# Shaping a minibinder against ribosomal protein uL24

The target is the bacterial large ribosomal subunit protein uL24.

Target sequence: MAGKAKIRKDDLVAVTIGKERGKTGKVLRVYPDKGRAIVEKLNFQKRHVRKGHPMAQQGGVIEREAPIPLTNLRLICPKCQEKMRPRFQALESGTRVRVCRKCGEQIG

Starting binder: DENEDEAAELVDKVLDRGEDTYSEDVKNAYRIYSNLVAYEYPDLSDSQEEAAFKAIKEIFEKYLNQ

Structure prediction before any mutation:
């Protein structure tokens, strides 16, 4: 069952597993049901597109960011700049926020 | 926290082995690891998560030492 992902659009994340380990980027999109995210300028893959495709009228091969498993990513805290798995905290107002596991500051 | 970091390093080594099929306990450990990293579980305590990462780490260590 897909739950609420810890990583959200516009988060800064680092890759922790695989060939792009150590690289960072901004999250452009999250697919919680597939457990993946698109991270700006990371994991480019070649795609074959048919003639008439909006990005390539002639068709052929283009490069686009491919989804990265959420397992391979860690949030970078905007306050302390540490890579970490955020903690989930419910406020008294009923609002749920992410908290940095390292410095304790609310992230959103 | 320390168990999570150690488990993460071991996951990279487990995947580098490139097995066509991993044992059921390794597959289950990876699935649980992935879920804990990727998704929110409001009903889990910090100590429960730490214990889970410790168990996951031990399974990966056992596999890697075979």
């Amino acid at each position: 069952m897909a739950g609420k992902a810890k990583i959200r659009k516009d988060d800064l994340v680092a890759v922790t597993i695989g060939k792009e380990r150590g690289k960072t980027g901004k999250v452009l999109r999250v697919y919680p049901d597939k457990g993946r995210a698109i991270v700006e300028k990371l994991n480019f893959q070649k795609r074959h597109v048919r003639k008439g495709h909006p990005m390539a009228q002639q068709g052929g091969v283009i490069e686009r960011e491919a989804p990265i498993p959420l397992t391979n990513l860690r949030l970078i805290c905007p306050k302390c700049q540490e890579k970490m798995r955020p903690r989930f905290q419910a406020l008294e107002s009923g609002t749920r926020v992410r908290v940095c596991r390292k410095c304790g500051e609310q992230i959103g | 926290d320390e168990n999570e970091d150690e488990a993460a390093e071991l996951v990279d080594k487990v995947l580098d082995r490139g097995e066509d099929t991993y044992s059921e306990d390794v597959k289950n450990a990876y699935r649980i690891y992935s879920n804990l990293v990727a998704y929110e579980y409001p009903d889990l305590s910090d100590s429960q998560e730490e214990a889970a990462f410790k168990a996951i780490k031990e399974i990966f260590e056992k596999y890697l030492n075979q």

All structures and outcomes here are computed, so every statement about binding is a prediction rather than a measurement.

## The acidic side chains and the central helix

The first candidate combines E4L, P42E and D46V, and is predicted to weaken binding. In the starting binder, Glu4 forms salt bridges with the target's Arg74 and Arg85, and Asp46 with its Arg87 and Arg101. Leu4 still rests against Arg85 but cannot pair with its charge, while Val46 only grazes its neighbours. Glu42 adds a salt bridge to target Arg96, apparently too little compensation.

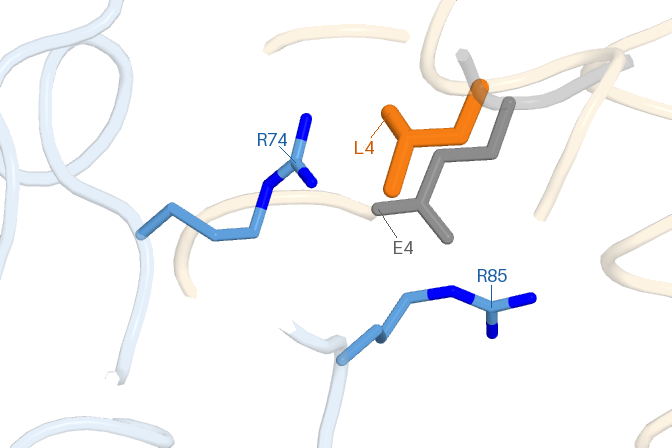
E4L beside target Arg74 and Arg85, with the old side chain in gray, the new one in orange and target residues in blue. These views use one predicted model apiece and draw its polar contacts as dashes; only those that persist from model to model count as bonds in the text.

On its own, E40Q is predicted to weaken binding greatly. The binder's Glu40 lies in a loop, where it makes a backbone hydrogen bond with target Lys4 and leans on Lys4 and Phe88. With Gln40, the binder has no reliable placement. Glutamine is almost the same size but neutral, which suggests that negative charge matters here, even though Glu40 shows no salt bridge.

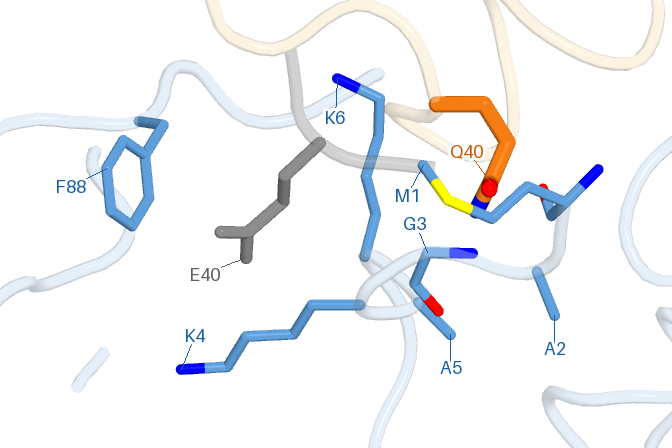
E40Q, overlaid on the earlier pose, near target Lys4, Lys6 and Phe88.

Next, D12F with V37W is predicted to weaken binding. Asp12, in the binder's first helix, hydrogen-bonds to the backbone of target Gly18 and pairs with Arg21; Phe12 trades this for nonpolar contact with Ile17. In the central helix, Val37 sits against target Thr71 and Arg74, whereas the bulkier Trp37 lies against Arg74 and Arg85. Either swap could be responsible.

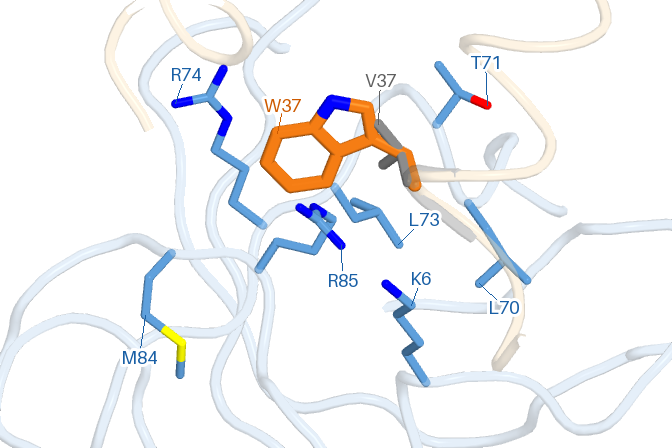
V37W among target Thr71, Arg74 and Arg85.

A candidate carrying Y33L and E49R is predicted to weaken binding severely. The binder's Tyr33 touches target Thr71 and hydrogen-bonds to Arg74, and Glu49, in the third helix, forms salt bridges with Arg85 and Arg101. The variant has no trustworthy pose to inspect, but leucine lacks tyrosine's hydroxyl, and Arg49 would plausibly repel the target's arginines.

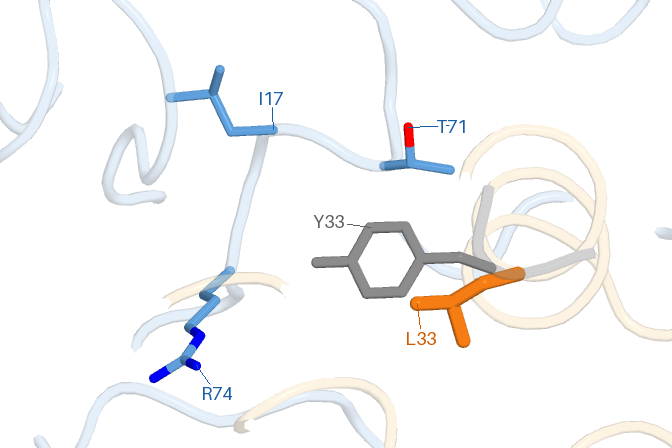
Y33L beside target Ile17, Thr71 and Arg74.

Together, E40Q, D46W and F53W are also predicted to weaken binding greatly, again leaving the placement uncertain. Besides neutralizing position 40, they remove the acid facing target Arg87 and Arg101 and enlarge the ring resting on Arg85. Since E40Q alone has a similar effect, little can be learned about the tryptophans.

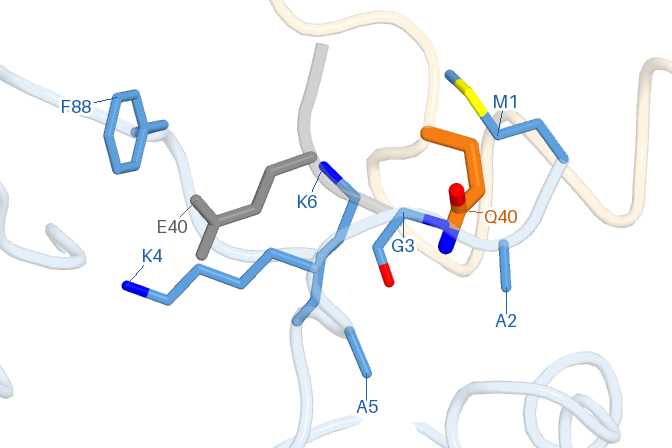
E40Q, superimposed on the earlier pose, with target Lys4, Ala5 and Phe88.

The swaps Y30K, D46A and E49V are predicted to weaken binding. The binder's Tyr30 only brushes target Thr71, but Asp46 and Glu49 between them engage Arg85, Arg87 and Arg101. None of the replacements holds a lasting contact, and the binder's Tyr33 and Ser34 lose their hydrogen bonds. Stripping acids from an arginine-rich surface is a likely cause.

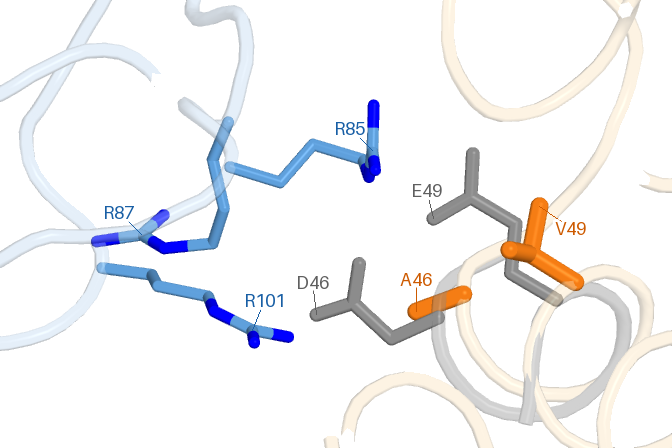
E49V and D46A opposite target Arg85, Arg87 and Arg101.

## The first helix and the loop

The single swap D12N is predicted to strengthen binding. The binder gives up its salt bridge from position 12 to target Arg21, but Asn12 keeps the hydrogen bond to the Gly18 backbone, adds another to the Thr16 backbone, and nestles against Ile17 and Arg21. An amide can donate hydrogen bonds as well as accept them, which probably suits this exposed stretch of backbone. The candidate becomes the best design so far, and D12N is carried forward.

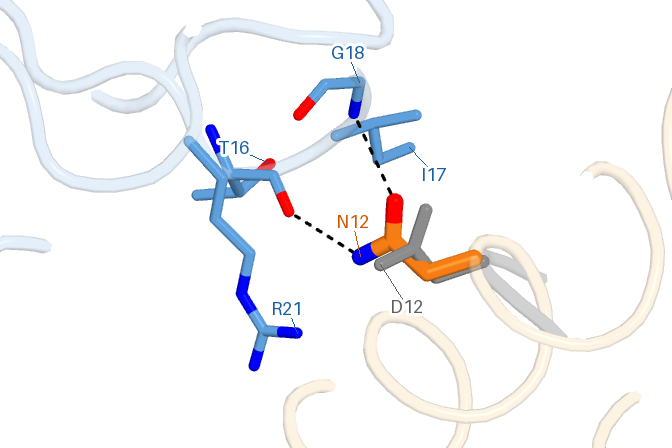
D12N beside target Thr16, Ile17, Gly18 and Arg21.

On that background, L36M with E40R is predicted to weaken binding. Binder position 36 is marginal to the interface with either side chain. Arg40, however, loses the contacts that Glu40 makes with target Lys4 and Phe88, and the binder's Tyr33 and Ser34 slip off Thr71. A positive charge seems poorly suited to this basic neighbourhood.

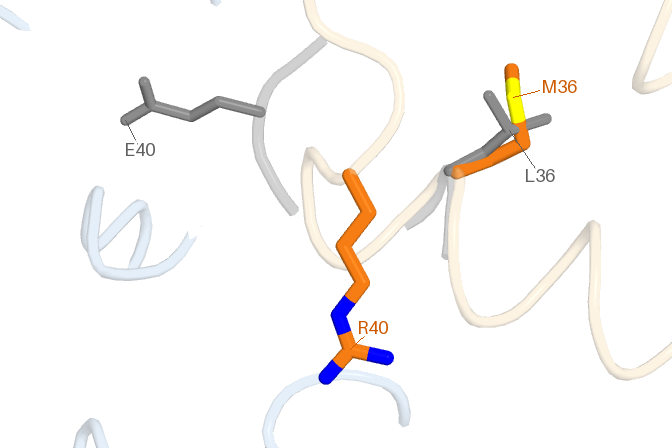
E40R and L36M, with the old binder laid onto the new pose.

Combining L15E, V37Q and E40V is predicted to weaken binding sharply. The binder's residue 15 hardly reaches the target before or after. Gln37 stays on target Thr71 but leaves Arg74, which also loses its hydrogen bond from binder Tyr33. Val40 preserves the backbone bond to Lys4 and the contact with Phe88, so these alone evidently do not guarantee a good result. The missing charge may again contribute.

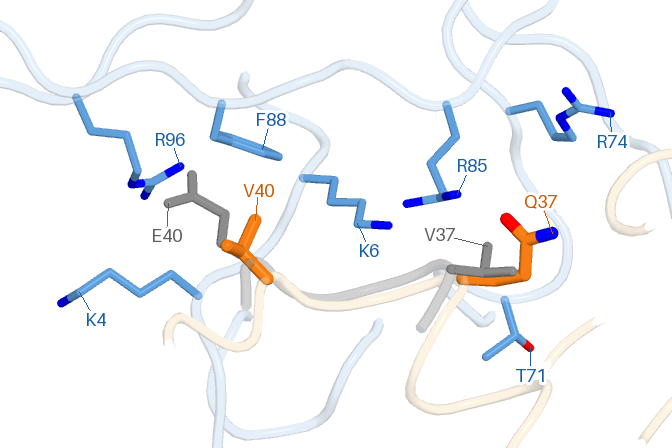
E40V and V37Q with target Lys4, Thr71, Arg74 and Phe88.

The pair E40D and Y41I is predicted to strengthen binding. The binder's Asp40 retains the backbone bond to target Lys4 and the contact with Phe88, and gains a salt bridge with Arg96. Position 41 has no persistent target contact as either tyrosine or isoleucine. The shorter acid appears better placed, although the swaps are not tested separately. Both enter the best design so far.

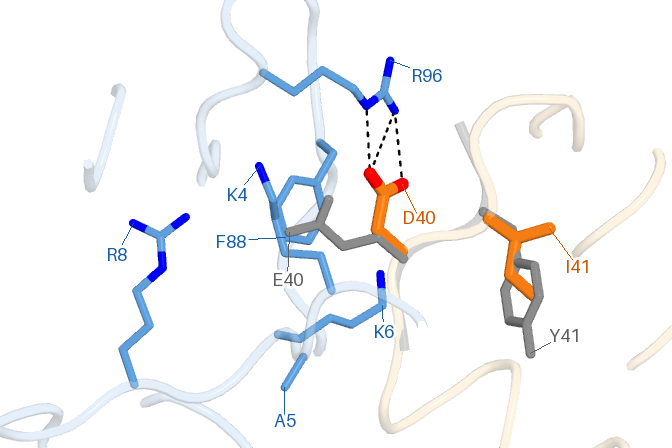
E40D and Y41I near target Lys4, Phe88 and Arg96.

## Positions away from the contact surface

D25E is predicted to leave binding about the same. This position in the binder's central helix makes no regular contact with the target as either acid, and the swap preserves its charge. The best design so far stands.

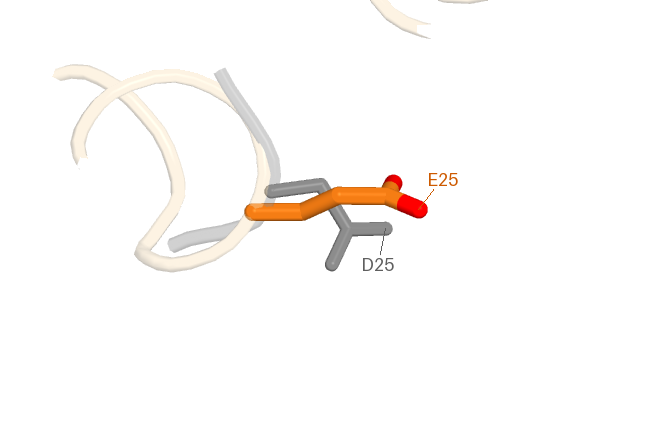
D25E, with no target residue close enough to draw.

When D25E is joined by A55R and F60L, the candidate is predicted to strengthen binding. None of these binder positions holds on to the target, before or after. Elsewhere, Asn12 gains a hydrogen bond to target Arg21, while Tyr30 leaves Thr71 and Tyr33 leaves Ile17. These shifts do not clearly explain the gain. Because D25E alone is neutral, one or both third-helix swaps may act indirectly, perhaps through helix packing. All three are carried forward in the best design so far.

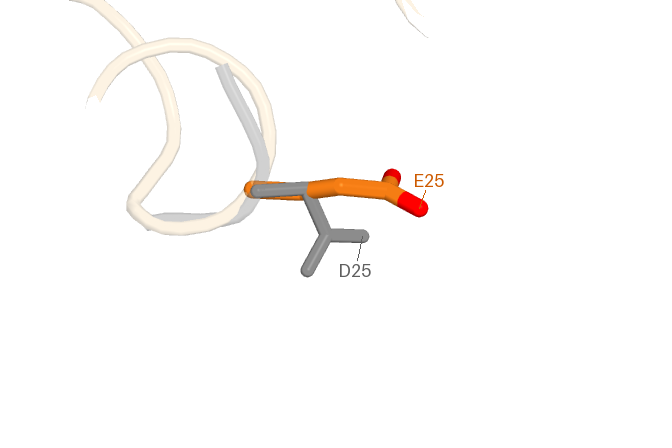
D25E, shown without target residues because none lies nearby.

## Around the target's Arg74 and the binder's outer surface

A8I is predicted to weaken binding. The binder's Ala8 lies just at the edge of target Ile17 and Arg74, and the larger Ile8 presses against Thr16 and Arg74. Although Arg74 picks up a salt bridge from binder Asp5, it loses the Tyr33 hydrogen bond and its contact with Val37. Added bulk seems to disturb the existing fit around this arginine.

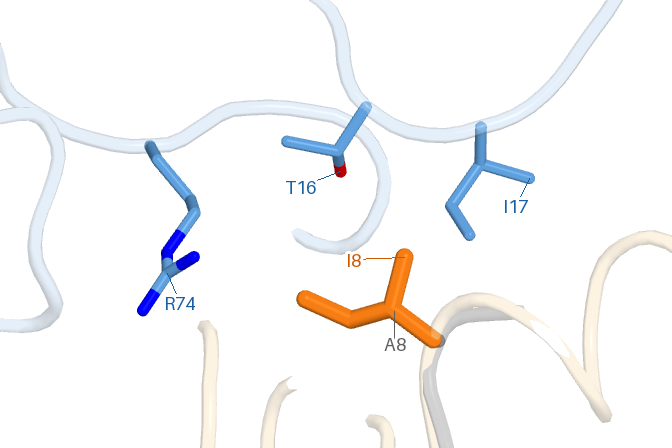
A8I beside target Thr16, Ile17 and Arg74.

With V37M alongside it, A8I is again predicted to weaken binding. Ile8 still meets target Arg74. The binder's Val37 by now touches Thr71, Arg74 and Arg85, of which Met37 keeps only Thr71, and the hydrogen bonds from binder Tyr33 and Ser34 disappear. Methionine does not rescue the larger residue at position 8.

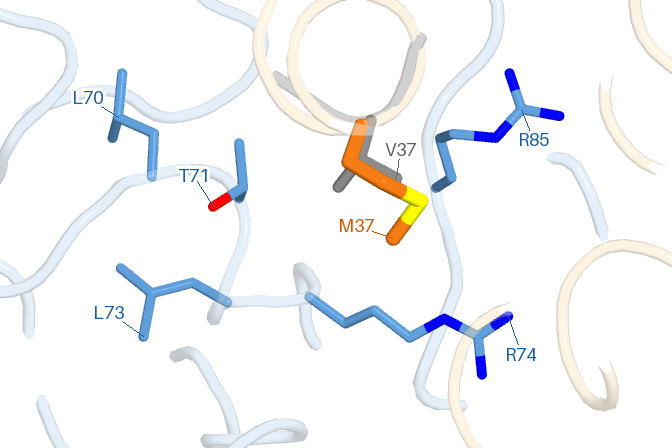
V37M near target Thr71, Arg74 and Arg85.

Little change in binding is predicted for E9D. The binder's residue 9 stays clear of the target with either side chain, so shortening it costs no contact. The swap is not kept.

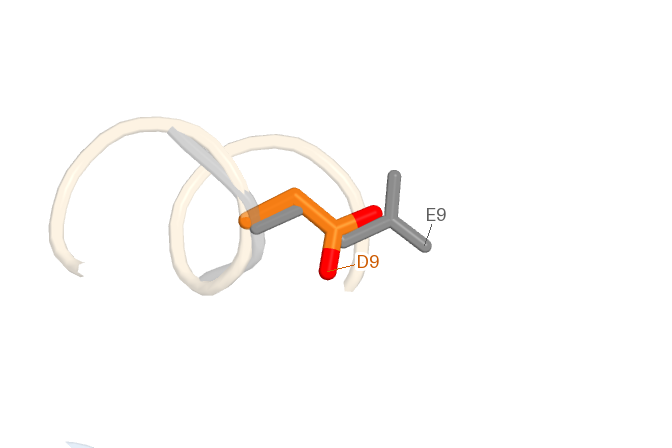
E9D, with no target residue in drawing range.

V37M paired with E50D is predicted to leave binding essentially unchanged. Met37 lies against target Thr71 and Arg85, and binder position 50 stays out of the interface. Target Arg74 loses Val37 and the Tyr33 hydrogen bond, but gains contact with binder Glu4 and a salt bridge with Asp5. A flexible nonpolar side chain thus appears tolerable at 37, and that hydrogen bond is not indispensable. Neither swap is adopted.

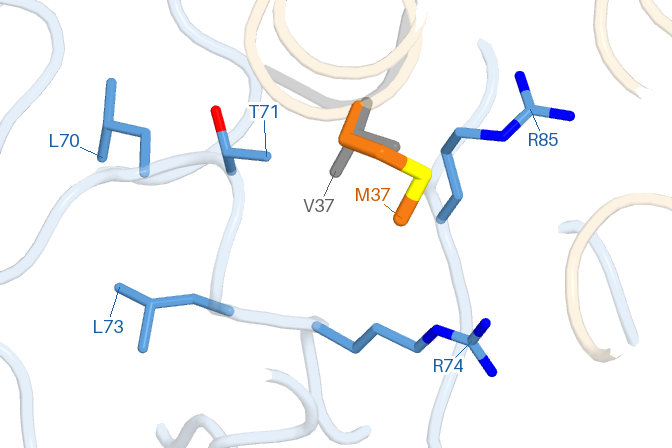
V37M with target Leu70, Thr71, Arg74 and Arg85.

For E9D with K27R, predicted binding holds about level. Both swaps conserve charge at binder positions that have no stable contact with the target, and the best design so far is retained.

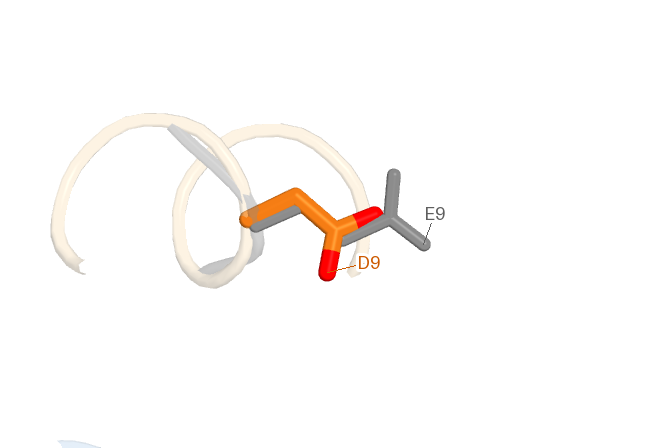
E9D on the binder, with no target residue near enough to show.

By itself, V37Q is predicted to weaken binding. Where the binder's valine fits against target Thr71, Arg74 and Arg85, glutamine only skims them. The Tyr33 hydrogen bond gives way to an Asp5 salt bridge at Arg74, but that also happens in the neutral methionine candidate. The loss of nonpolar packing is therefore the likelier explanation.

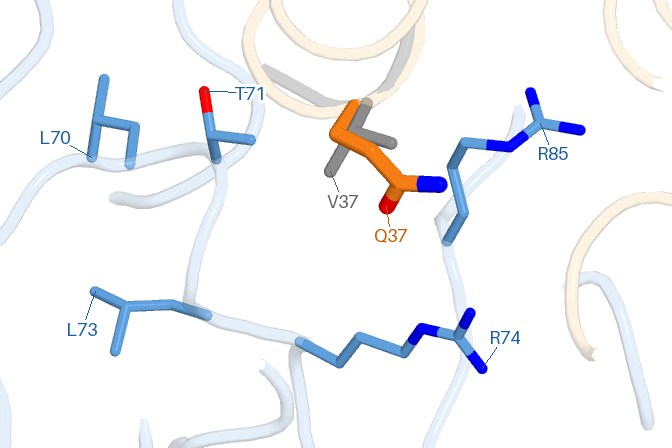
V37Q facing target Thr71, Arg74 and Arg85.

E9D with E61K is predicted to make no appreciable difference to binding. Neither binder position engages the target, though Tyr30 regains contact with target Thr71. Even a charge reversal seems acceptable at this noncontacting site. The swaps are not carried forward.

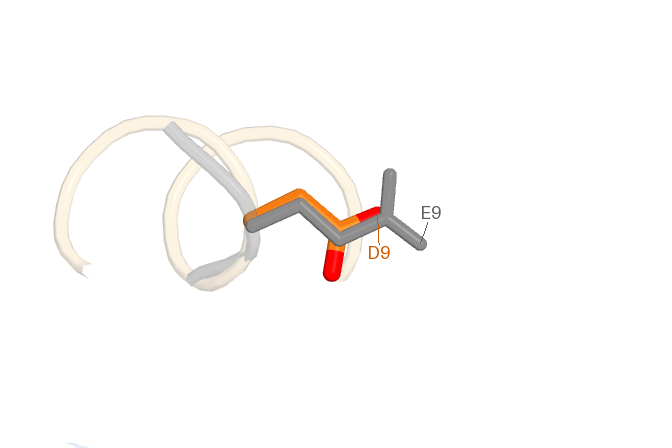
E9D, drawn with no target residues in its vicinity.

## What uL24 wants from a binder

The best design overall carries D12N, D25E, E40D, Y41I, A55R and F60L. It is predicted to bind far more strongly than the starting binder, and its interface is modelled with confidence.

Final binder: DENEDEAAELVNKVLDRGEDTYSEEVKNAYRIYSNLVAYDIPDLSDSQEEAAFKRIKEILEKYLNQ

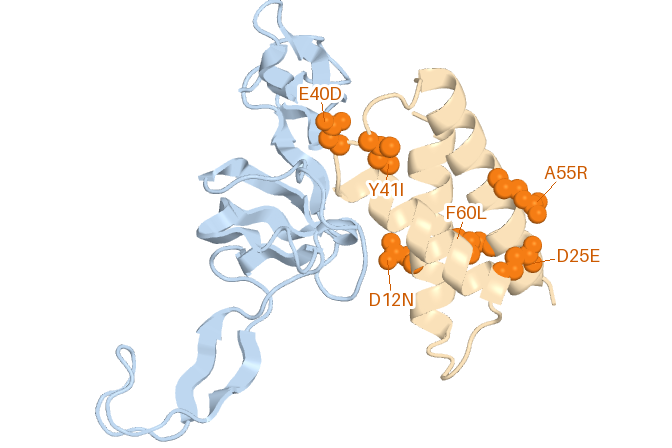
The final complex, with the target in pale blue, the binder in pale orange and the side chains that differ from the start as orange spheres.

The predictions favor acids facing the target's arginines. The binder's Asp1 pairs with Arg85, Glu4 with Arg74 and Arg85, Asp16 with Arg21, Asp46 with Arg87, and Glu49 with Arg85 and Arg101. The clearest case for an acid is position 40, where aspartate reaches Arg96 while its backbone bonds to Lys4. Position 12 instead favors asparagine, whose neutral amide suits the backbone at target Thr16 and Gly18.

In the central helix, the predictions favor a modest nonpolar residue at 37, with valine retained and methionine tolerated, supported by Tyr33 and Ser34 at target Thr71. The binder's Ala38 bonds to the Lys6 backbone, Tyr39 lies along the target's N-terminal segment and hydrogen-bonds to the backbone of Pro32 and Gly35, and Phe53 rests on Arg85. These last positions are part of the modelled interface, though none is tested alone.

The predictions argue against neutral or positive residues at binder position 40, glutamine at 37, and enlarging Ala8 to isoleucine. Removing the acids at 4, 46 and 49, or placing large aromatics at 12 and 37, is also disfavored, although that evidence comes only from combined swaps. Conservative changes away from the interface generally leave predicted binding where it was.